Biochemist: One glutamate on this target faces both arginines and another glutamate on the antibody Fv. The target is an Hpt domain-containing protein from unclassified Lachnospiraceae.

Its sequence is: MDLQTKMRLERLGMDVPSTLARFLDNEKMLIKFLKKFEADDNMVKLTAAIKGGDVKTAFEAAHVLKGISANLSLGNLNTLISEQTELLRKEHLTQAGKMLPEVQEAYDEAKQIISILKV

The starting Fv is: VH: EVQLVESGGGLVKPGGSLKLSCAASGFDFSDSEMSWVRQTPEKRLEWVATINRRYKLKYYPDSVKGRFTISRDNAKNSLYLQMSSLRSEDTAMYYCARSIYDINIGVYFDYWGQGTSVTVSS VL: EIVLTQSPALMAASPGEKVTITCSVSLSDGYNSMFWYQQKSETSPKPWIYGTSKLASGVPVRFSGSGSGTSYSLTISSMEAEDAATYYCQQDSYRLFTFGGGTKLEIK

Predicted structure:
């Protein structure tokens, strides 16, 4: 893995050595799975559900994003969405809503960096 | 009226430590991403650290990673920079800055304090 | 590391002259945009141009910014004495920020 690609992934909060080990040191496989994140629509669902007061739908979308970010080692997004998921589990909708700007920023950054990775 | 006032600079020996503070007023500090930027004696500008609104995400260049820690206290409208293992190349004027994020154009620093001077000399 | 190279490092211009300052980027990464700051002697930098071409509040309309990819510029259509300052470009690569070395602009 070249230095620029490693730096980009580290900016997302990824521990690159341990993540590559989980992908059998196969950089191409790791990038291929990251590229699947480009098709994610759970952030749109999460935002709409929180703004509409639908705690159940918001929790379901957040929980999916938590799983995806954990599996892809997107540490920055995973840290924020994990806290938001627990607020939604407890039905603390107002507090979960206050996290939306930070969660959206981490999500958008992940999509932008992933979009420029070469397969 | 946005105000950012840095303090805590001074003279320190190599390997030493300092903690810088920045007092913020005139804006919603708890809703702002904040940064430290330094200016060397050669007048080069170097980004040092950034912290998000909820202080769970922190960003550093490799030159200071592991030595510097950015933190914030939103109840006190205060930003901090804990510096350790200081080197002569850390000698600079340290500015507290408010960061503005725009998804289409990125991050820039829309307000800078007056700075606090740090000199690392044996 | 993403290196920003400003040119020239030092220049002087007479009142009324057109001034162009350039900033080149070693690698086009991140937001495809440039930020500019003005710094006068004994003061902190001020935002001047953001998003490549948008003027910050209070910036005279004689200033403009342009560019894309690896090549960006700041232009003063007609130099005034108050424009004498040092100008820095800055890029953002997903919260990895670097600055140019600065261009010191003097009035003749």
């Amino acid at each position: 893995m070249d230095l620029q690609t490693k730096m980009r992934l580290e900016r997302l909060g990824m521990d690159v050595p341990s993540t590559l080990a989980r992908f059998l040191d196969n950089e191409k496989m790791l990038i291929k799975f990251l590229k699947k994140f480009e098709a994610d629509d759970n952030m749109v669902k999460l935002t709409a559900a929180i703004k509409g007061g639908d705690v159940k739908t918001a929790f379901e979308a957040a929980h999916v994003l938590k799983g995806i970010s954990a599996n892809l080692s997107l540490g920055n997004l995973n840290t924020l969405i994990s806290e938001q998921t627990e607020l939604l589990r407890k039905e603390h909708l107002t507090q979960a809503g206050k996290m939306l700007p930070e969660v959206q920023e981490a999500y958008d950054e992940a999509k932008q960096i992933i979009s420029i990775l070469k397969v | 009226e946005v105000q950012l006032v840095e303090s805590g600079g001074g003279l320190v020996k190599p390997g030493g430590s300092l903690k810088l503070s920045c007092a913020a007023s005139g804006f919603d500090f708890s809703d702002s991403e904040m940064s430290w930027v330094r200016q060397t004696p050669e007048k080069r500008l170097e980004w040092v650290a950034t912290i998000n609104r909820r202080y769970k995400l922190k960003y550093y260049p490799d030159s200071v990673k592991g030595r510097f820690t950015i933190s914030r206290d939103n109840a006190k409208n205060s930003l901090y920079l804990q510096m350790s293992s200081l080197r002569s190349e850390d000698t600079a004027m340290y500015y507290c800055a408010r960061s503005i994020y725009d998804i289409n154009i990125g991050v820039y620093f829309d307000y800078w304090g007056q700075g606090t001077s740090v000199t690392v000399s044996s | 590391e993403i290196v920003l190279t400003q040119s020239p490092a030092l220049m002087a211009a007479s009142p009324g002259e057109k001034v162009t300052i350039t900033c080149s980027v070693s690698l086009s990464d991140g937001y495809n945009s440039m930020f500019w700051y003005q710094q006068k002697s004994e003061t902190s930098p001020k935002p001047w141009i953001y998003g490549t071409s948008k003027l910050a509040s209070g910036v005279p309309v004689r200033f403009s910014g342009s560019g894309s990819g690896t090549s960006y510029s700041l232009t003063i259509s007609s130099m005034e004495a108050e424009d004498a300052a040092t100008y820095y470009c800055q890029q953002d690569s997903y919260r990895l920020f670097t600055f140019g070395g600065g261009t010191k602009l003097e009035i003749k």

How do they meet?

Structural biologist: All the structures and outcomes here come from computation rather than measurement. Numbering is sequential along each chain; HC and LC mark the antibody's heavy and light chains, and unprefixed residues are the target's. Your glutamate is E105, on a helical surface. It forms salt bridges with HC R53 and LC R95, while HC E33 lies close by.

Biochemist: What does LC Y94→F do in CDR-L3?

Structural biologist: It ranks higher than the start and becomes the parent, the design we build on and compare against. The tyrosine rests against E109 and I113; phenylalanine keeps I113 and trades E109 for R11, Q112 and I116. Shedding the hydroxyl probably suits the ring to these nonpolar isoleucines.

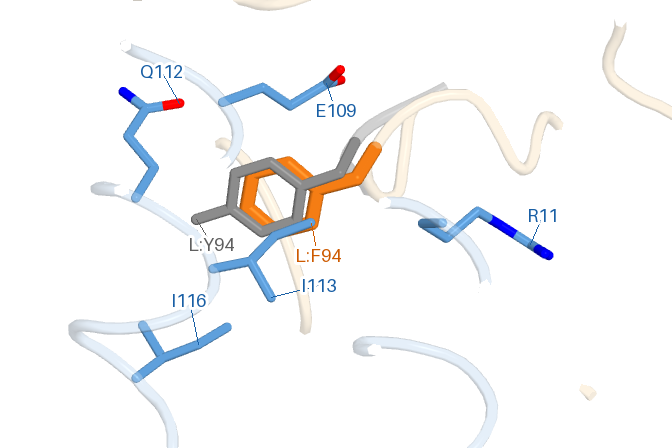
LC Y94→F, with the old side chain gray, the new one orange, and target R11, E109, Q112, I113 and I116 blue. Throughout, dashed lines are the polar contacts of just the one model drawn; the text goes by what most predictions agree on, which may be fewer bonds.

Biochemist: And HC Y59→A, in CDR-H2?

Structural biologist: The calculation strongly disfavors it, so the parent stays. The tyrosine only grazes R11, N76 and E109, yet the alanine variant cannot be placed reliably. Such light contacts don't explain the loss; perhaps the ring supports neighboring loops.

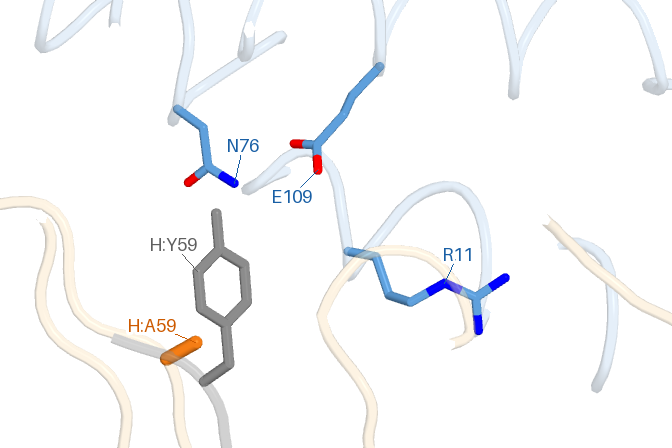
HC Y59→A with target R11, N76 and E109.

Biochemist: How about HC R54→F/LC Y31→S?

Structural biologist: That ranks far lower and is dropped. In the parent, HC R54 forms salt bridges with E83 and E102 and touches M99, while LC Y31 lies against Q112. The variant has no dependable binding geometry. Removing a positive charge among glutamates could be costly, but so could removing the tyrosine ring.

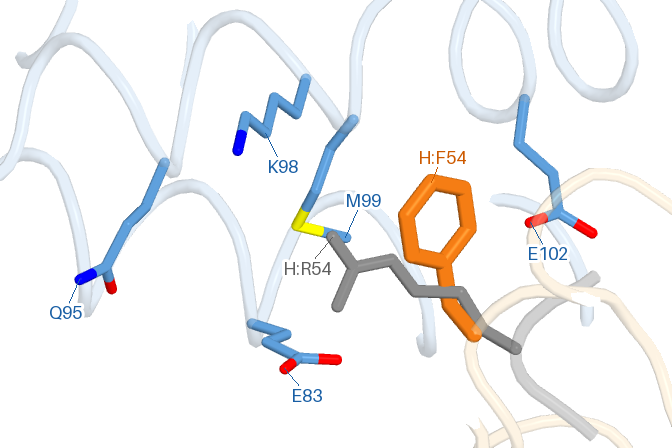
HC R54→F with target E83, M99 and E102.

Biochemist: What comes of HC R53→Q/LC S93→D?

Structural biologist: The modelled interface improves, and both replacements carry forward. HC Q53 still touches E102 but gives up the arginine's salt bridge to E105, which LC R95 now engages. LC S93 only brushes R11, whereas the aspartate pairs with R8. An acid plausibly suits that basic patch, though neither replacement can be credited alone.

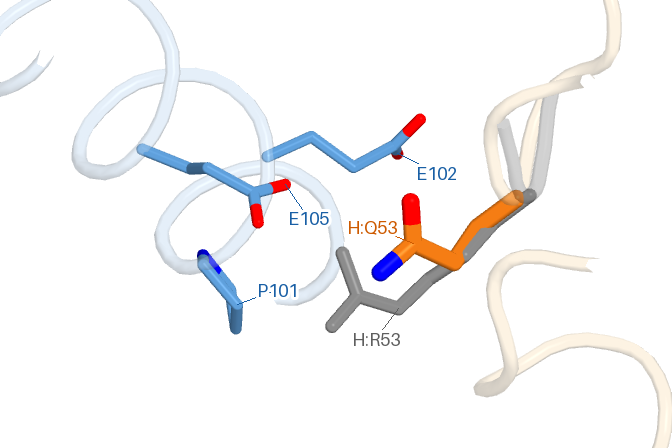
HC R53→Q with target P101, E102 and E105.

Biochemist: What about LC D92→Y, in CDR-L3?

Structural biologist: It ranks far higher and is the new parent. The aspartate has no persistent target contact; tyrosine lies against E109 and hydrogen-bonds to it. A longer, neutral donor seems well suited to this acidic helix. Elsewhere, HC Y101 gains a hydrogen bond to D108 and HC R54 gains contact with E83, while losses include the HC R54 salt bridge to E102 and the HC I103 backbone hydrogen bond with Q112.

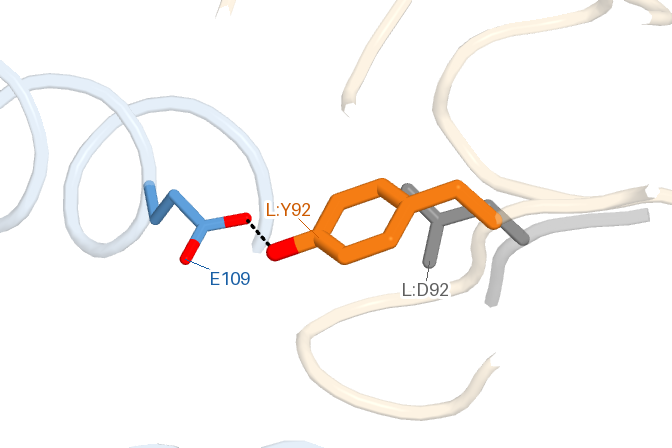
LC D92→Y with target E109.

Biochemist: And next door, LC D93→L/LC F94→E?

Structural biologist: This variant is strongly disfavored and left behind. The parent's LC D93 pairs with R8 and R11, and LC F94 nestles against R8, L12, E109, Q112 and I113. No convincing complex emerges after the change. I suspect a double mismatch: leucine cannot form those salt bridges, and glutamate brings charge beside nonpolar residues and E109.

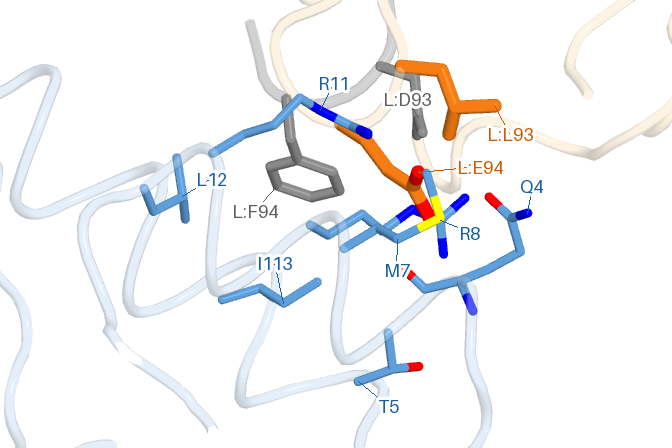
LC D93→L/LC F94→E, overlaid on the parent's pose, with target R8, R11, L12 and I113.

Biochemist: How does HC E33→K fare in CDR-H1?

Structural biologist: It ranks about level, so the parent keeps its glutamate. Lysine turns the like-charge encounter with E105 into a salt bridge. However, among other shifts, HC K56 loses its bridge to E83 and HC Y59 its hydrogen bond to N76, so gains and losses may cancel.

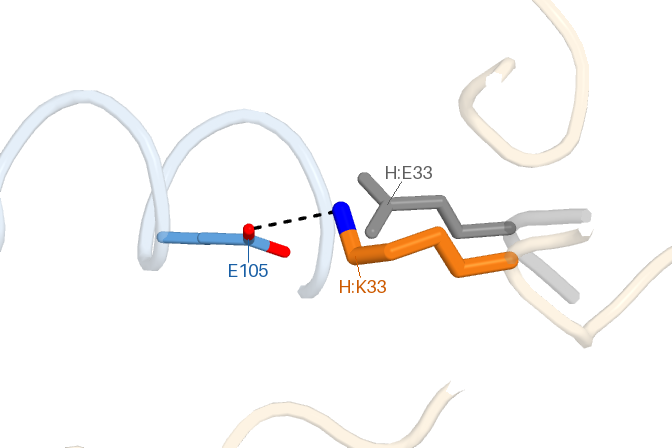
HC E33→K with target E105.

Biochemist: What happens with HC N52→Y/LC D29→Y?

Structural biologist: The modelled interface deteriorates sharply, and neither is kept. HC N52 hydrogen-bonds to E102; tyrosine instead presses against L80, E102 and E105. LC 29 goes from skimming R8 to a backbone hydrogen bond with it. Losing a compact polar partner for E102 may be the problem, but the pair leaves that unresolved.

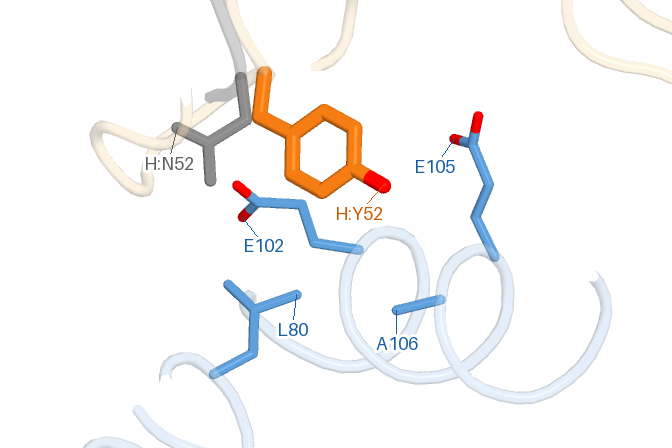
HC N52→Y with target L80, E102 and E105.

Biochemist: And HC E33→Y/HC I103→Y?

Structural biologist: It ranks far below the parent, which stands. HC E33 sits near E105, and HC I103, in CDR-H3, leans on D108. With both tyrosines, the antibody's placement becomes uncertain. Either ring might crowd the acidic helix.

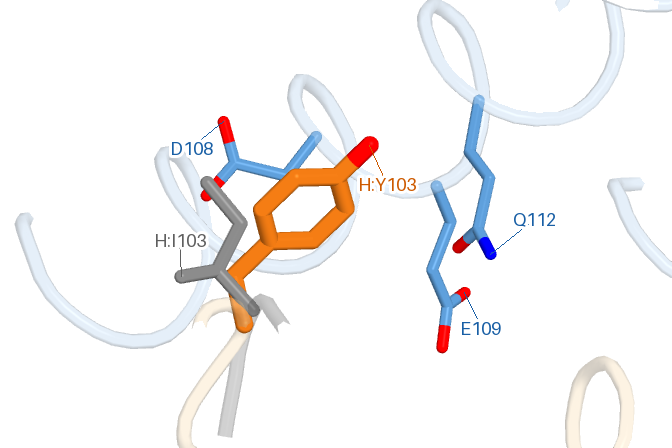
HC I103→Y with target D108, E109 and Q112.

Biochemist: What does LC L96→Y do?

Structural biologist: The calculation disfavors it, so leucine stays. That CDR-L3 leucine rests against R11, whereas tyrosine finds no lasting contact and the antibody sits differently. The larger ring may not fit the original arrangement.

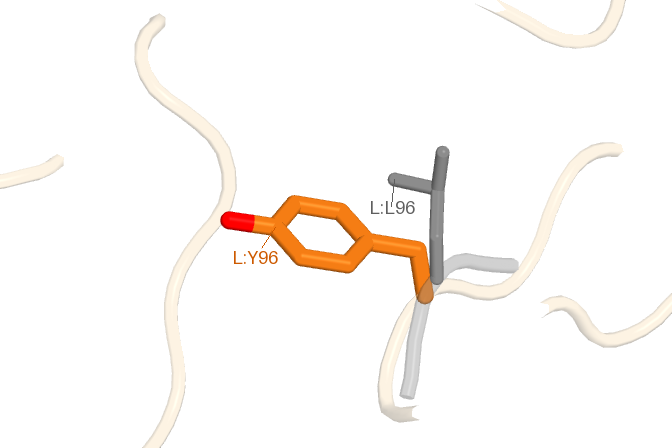
LC L96→Y, with the parent overlaid on the variant's pose.

Biochemist: How about HC K56→L/LC D29→L?

Structural biologist: This pair ranks higher and joins the parent. HC K56 touches T79 and forms a salt bridge with E83; leucine instead settles against L80 and E83. LC 29 only skims R8 before and after. HC Y101 also exchanges its D108 hydrogen bond for close contact with D108 and E109. Nonpolar contact at L80 is a plausible benefit, though the replacements aren't separated.

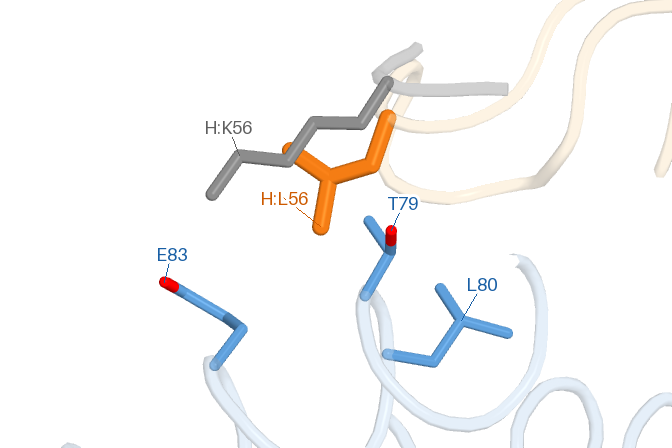
HC K56→L with target T79, L80 and E83.

Biochemist: What comes of LC F94→V?

Structural biologist: The modelled interface deteriorates, and phenylalanine remains. Valine keeps the backbone hydrogen bond with R11 and touches R11, L12 and I113, but lacks the ring's reach to R8, E109, Q112 and I116. Taken with tyrosine, this suggests that both size and nonpolar character matter here.

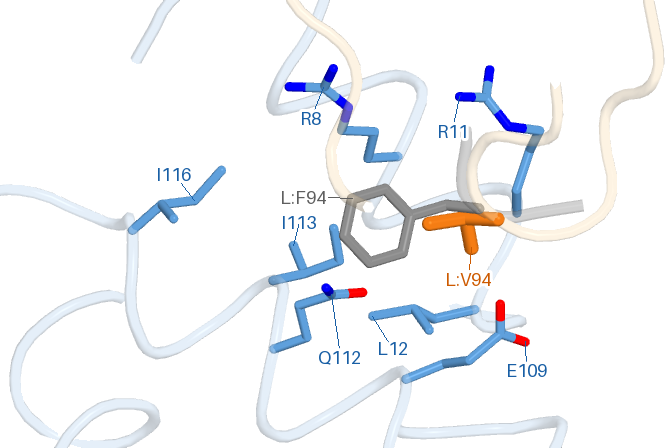
LC F94→V with target R8, R11, L12, I113 and I116.

Biochemist: And HC Y101→W/LC F94→V together?

Structural biologist: They rank lower than the parent and aren't adopted. In CDR-H3, tryptophan retains the tyrosine's contacts with E105 and D108 but misses E109, and valine again covers less than phenylalanine. Since valine alone is also disfavored, it probably accounts for the decline.

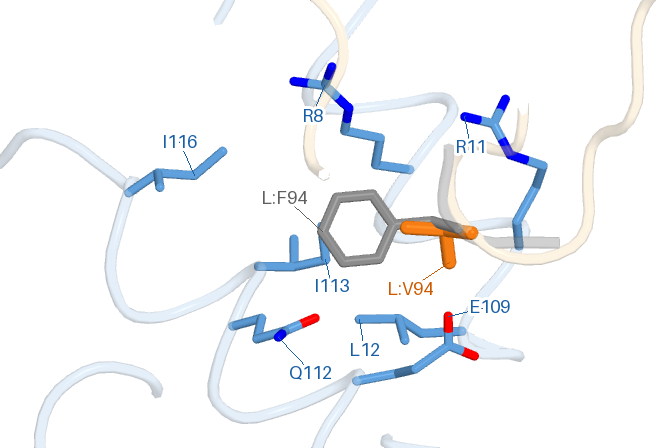
LC F94→V in the paired variant, with target L12, E109, Q112, I113 and I116.

Biochemist: What about HC Y101→W alone?

Structural biologist: The ranking is essentially unchanged, so tyrosine stays. Here tryptophan touches E105 and E109 but not D108, and HC D31 loses its salt bridge to K98. Either ring appears acceptable, which supports valine as the liability in the pair.

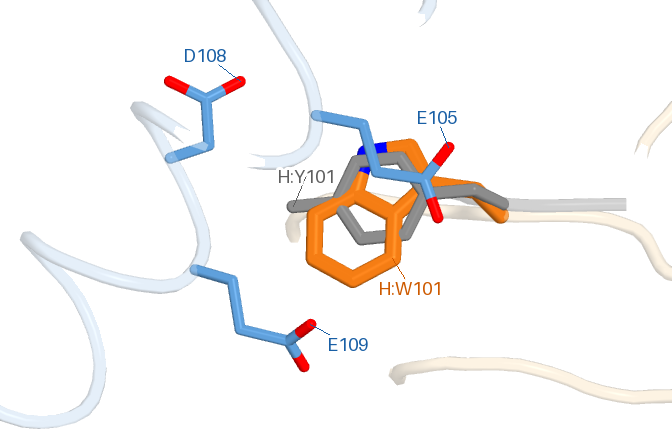
HC Y101→W with target E105, D108 and E109.

Biochemist: How does LC G30→V/LC R95→G fare?

Structural biologist: It is heavily disfavored by the calculation, and the parent stands. LC G30 makes a backbone hydrogen bond with Q112, while LC R95 lies along R11 and L12 and pairs with E105 and E109. The variant yields no trustworthy arrangement. Glycine cannot supply those salt bridges, and valine might distort CDR-L1; either could contribute.

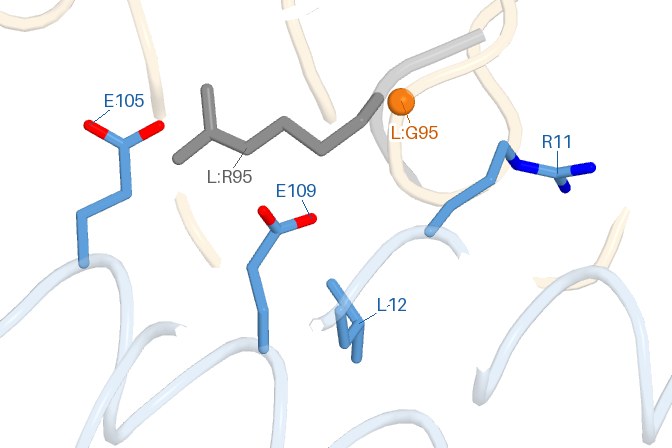
LC R95→G, overlaid on the parent's pose, with target R11, L12, E105 and E109.

Biochemist: Which design is best overall?

Structural biologist: The one carrying HC R53→Q/HC K56→L/LC D29→L/LC D92→Y/LC S93→D/LC Y94→F. It ranks far higher than the start, and its interface is predicted with confidence.

Its sequence is: VH: EVQLVESGGGLVKPGGSLKLSCAASGFDFSDSEMSWVRQTPEKRLEWVATINQRYLLKYYPDSVKGRFTISRDNAKNSLYLQMSSLRSEDTAMYYCARSIYDINIGVYFDYWGQGTSVTVSS VL: EIVLTQSPALMAASPGEKVTITCSVSLSLGYNSMFWYQQKSETSPKPWIYGTSKLASGVPVRFSGSGSGTSYSLTISSMEAEDAATYYCQQYDFRLFTFGGGTKLEIK

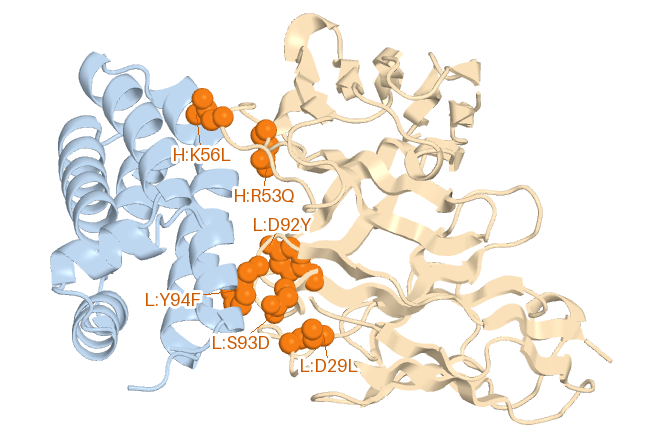
The whole final complex, with the target pale blue, the binder pale orange and side chains that differ from the start as orange spheres.

Biochemist: So what does this target want from a binder?

Structural biologist: The predictions favor a CDR-L3 matched to a mixed surface. The clearest evidence supports tyrosine at LC 92 for E109, a large nonpolar ring at LC 94 for L12, I113 and I116, and leucine over tyrosine at LC 96 beside R11. In the heavy chain, they favor keeping HC Y59 near N76, and accept tyrosine or tryptophan at HC 101.

Paired replacements suggest, less firmly, an acid at LC 93 for R8 and R11, arginine at LC 95 for E105 and E109, HC N52 and HC R54 around E102, and leucine at HC 56 against L80.

The predictions argue against shrinking HC Y59 or LC F94 and, more tentatively, against charging LC 94, stripping the charges beside it, or adding rings at HC 33, HC 52, HC 54 or HC 103. As lysine at HC 33 shows, a new salt bridge need not improve predicted binding.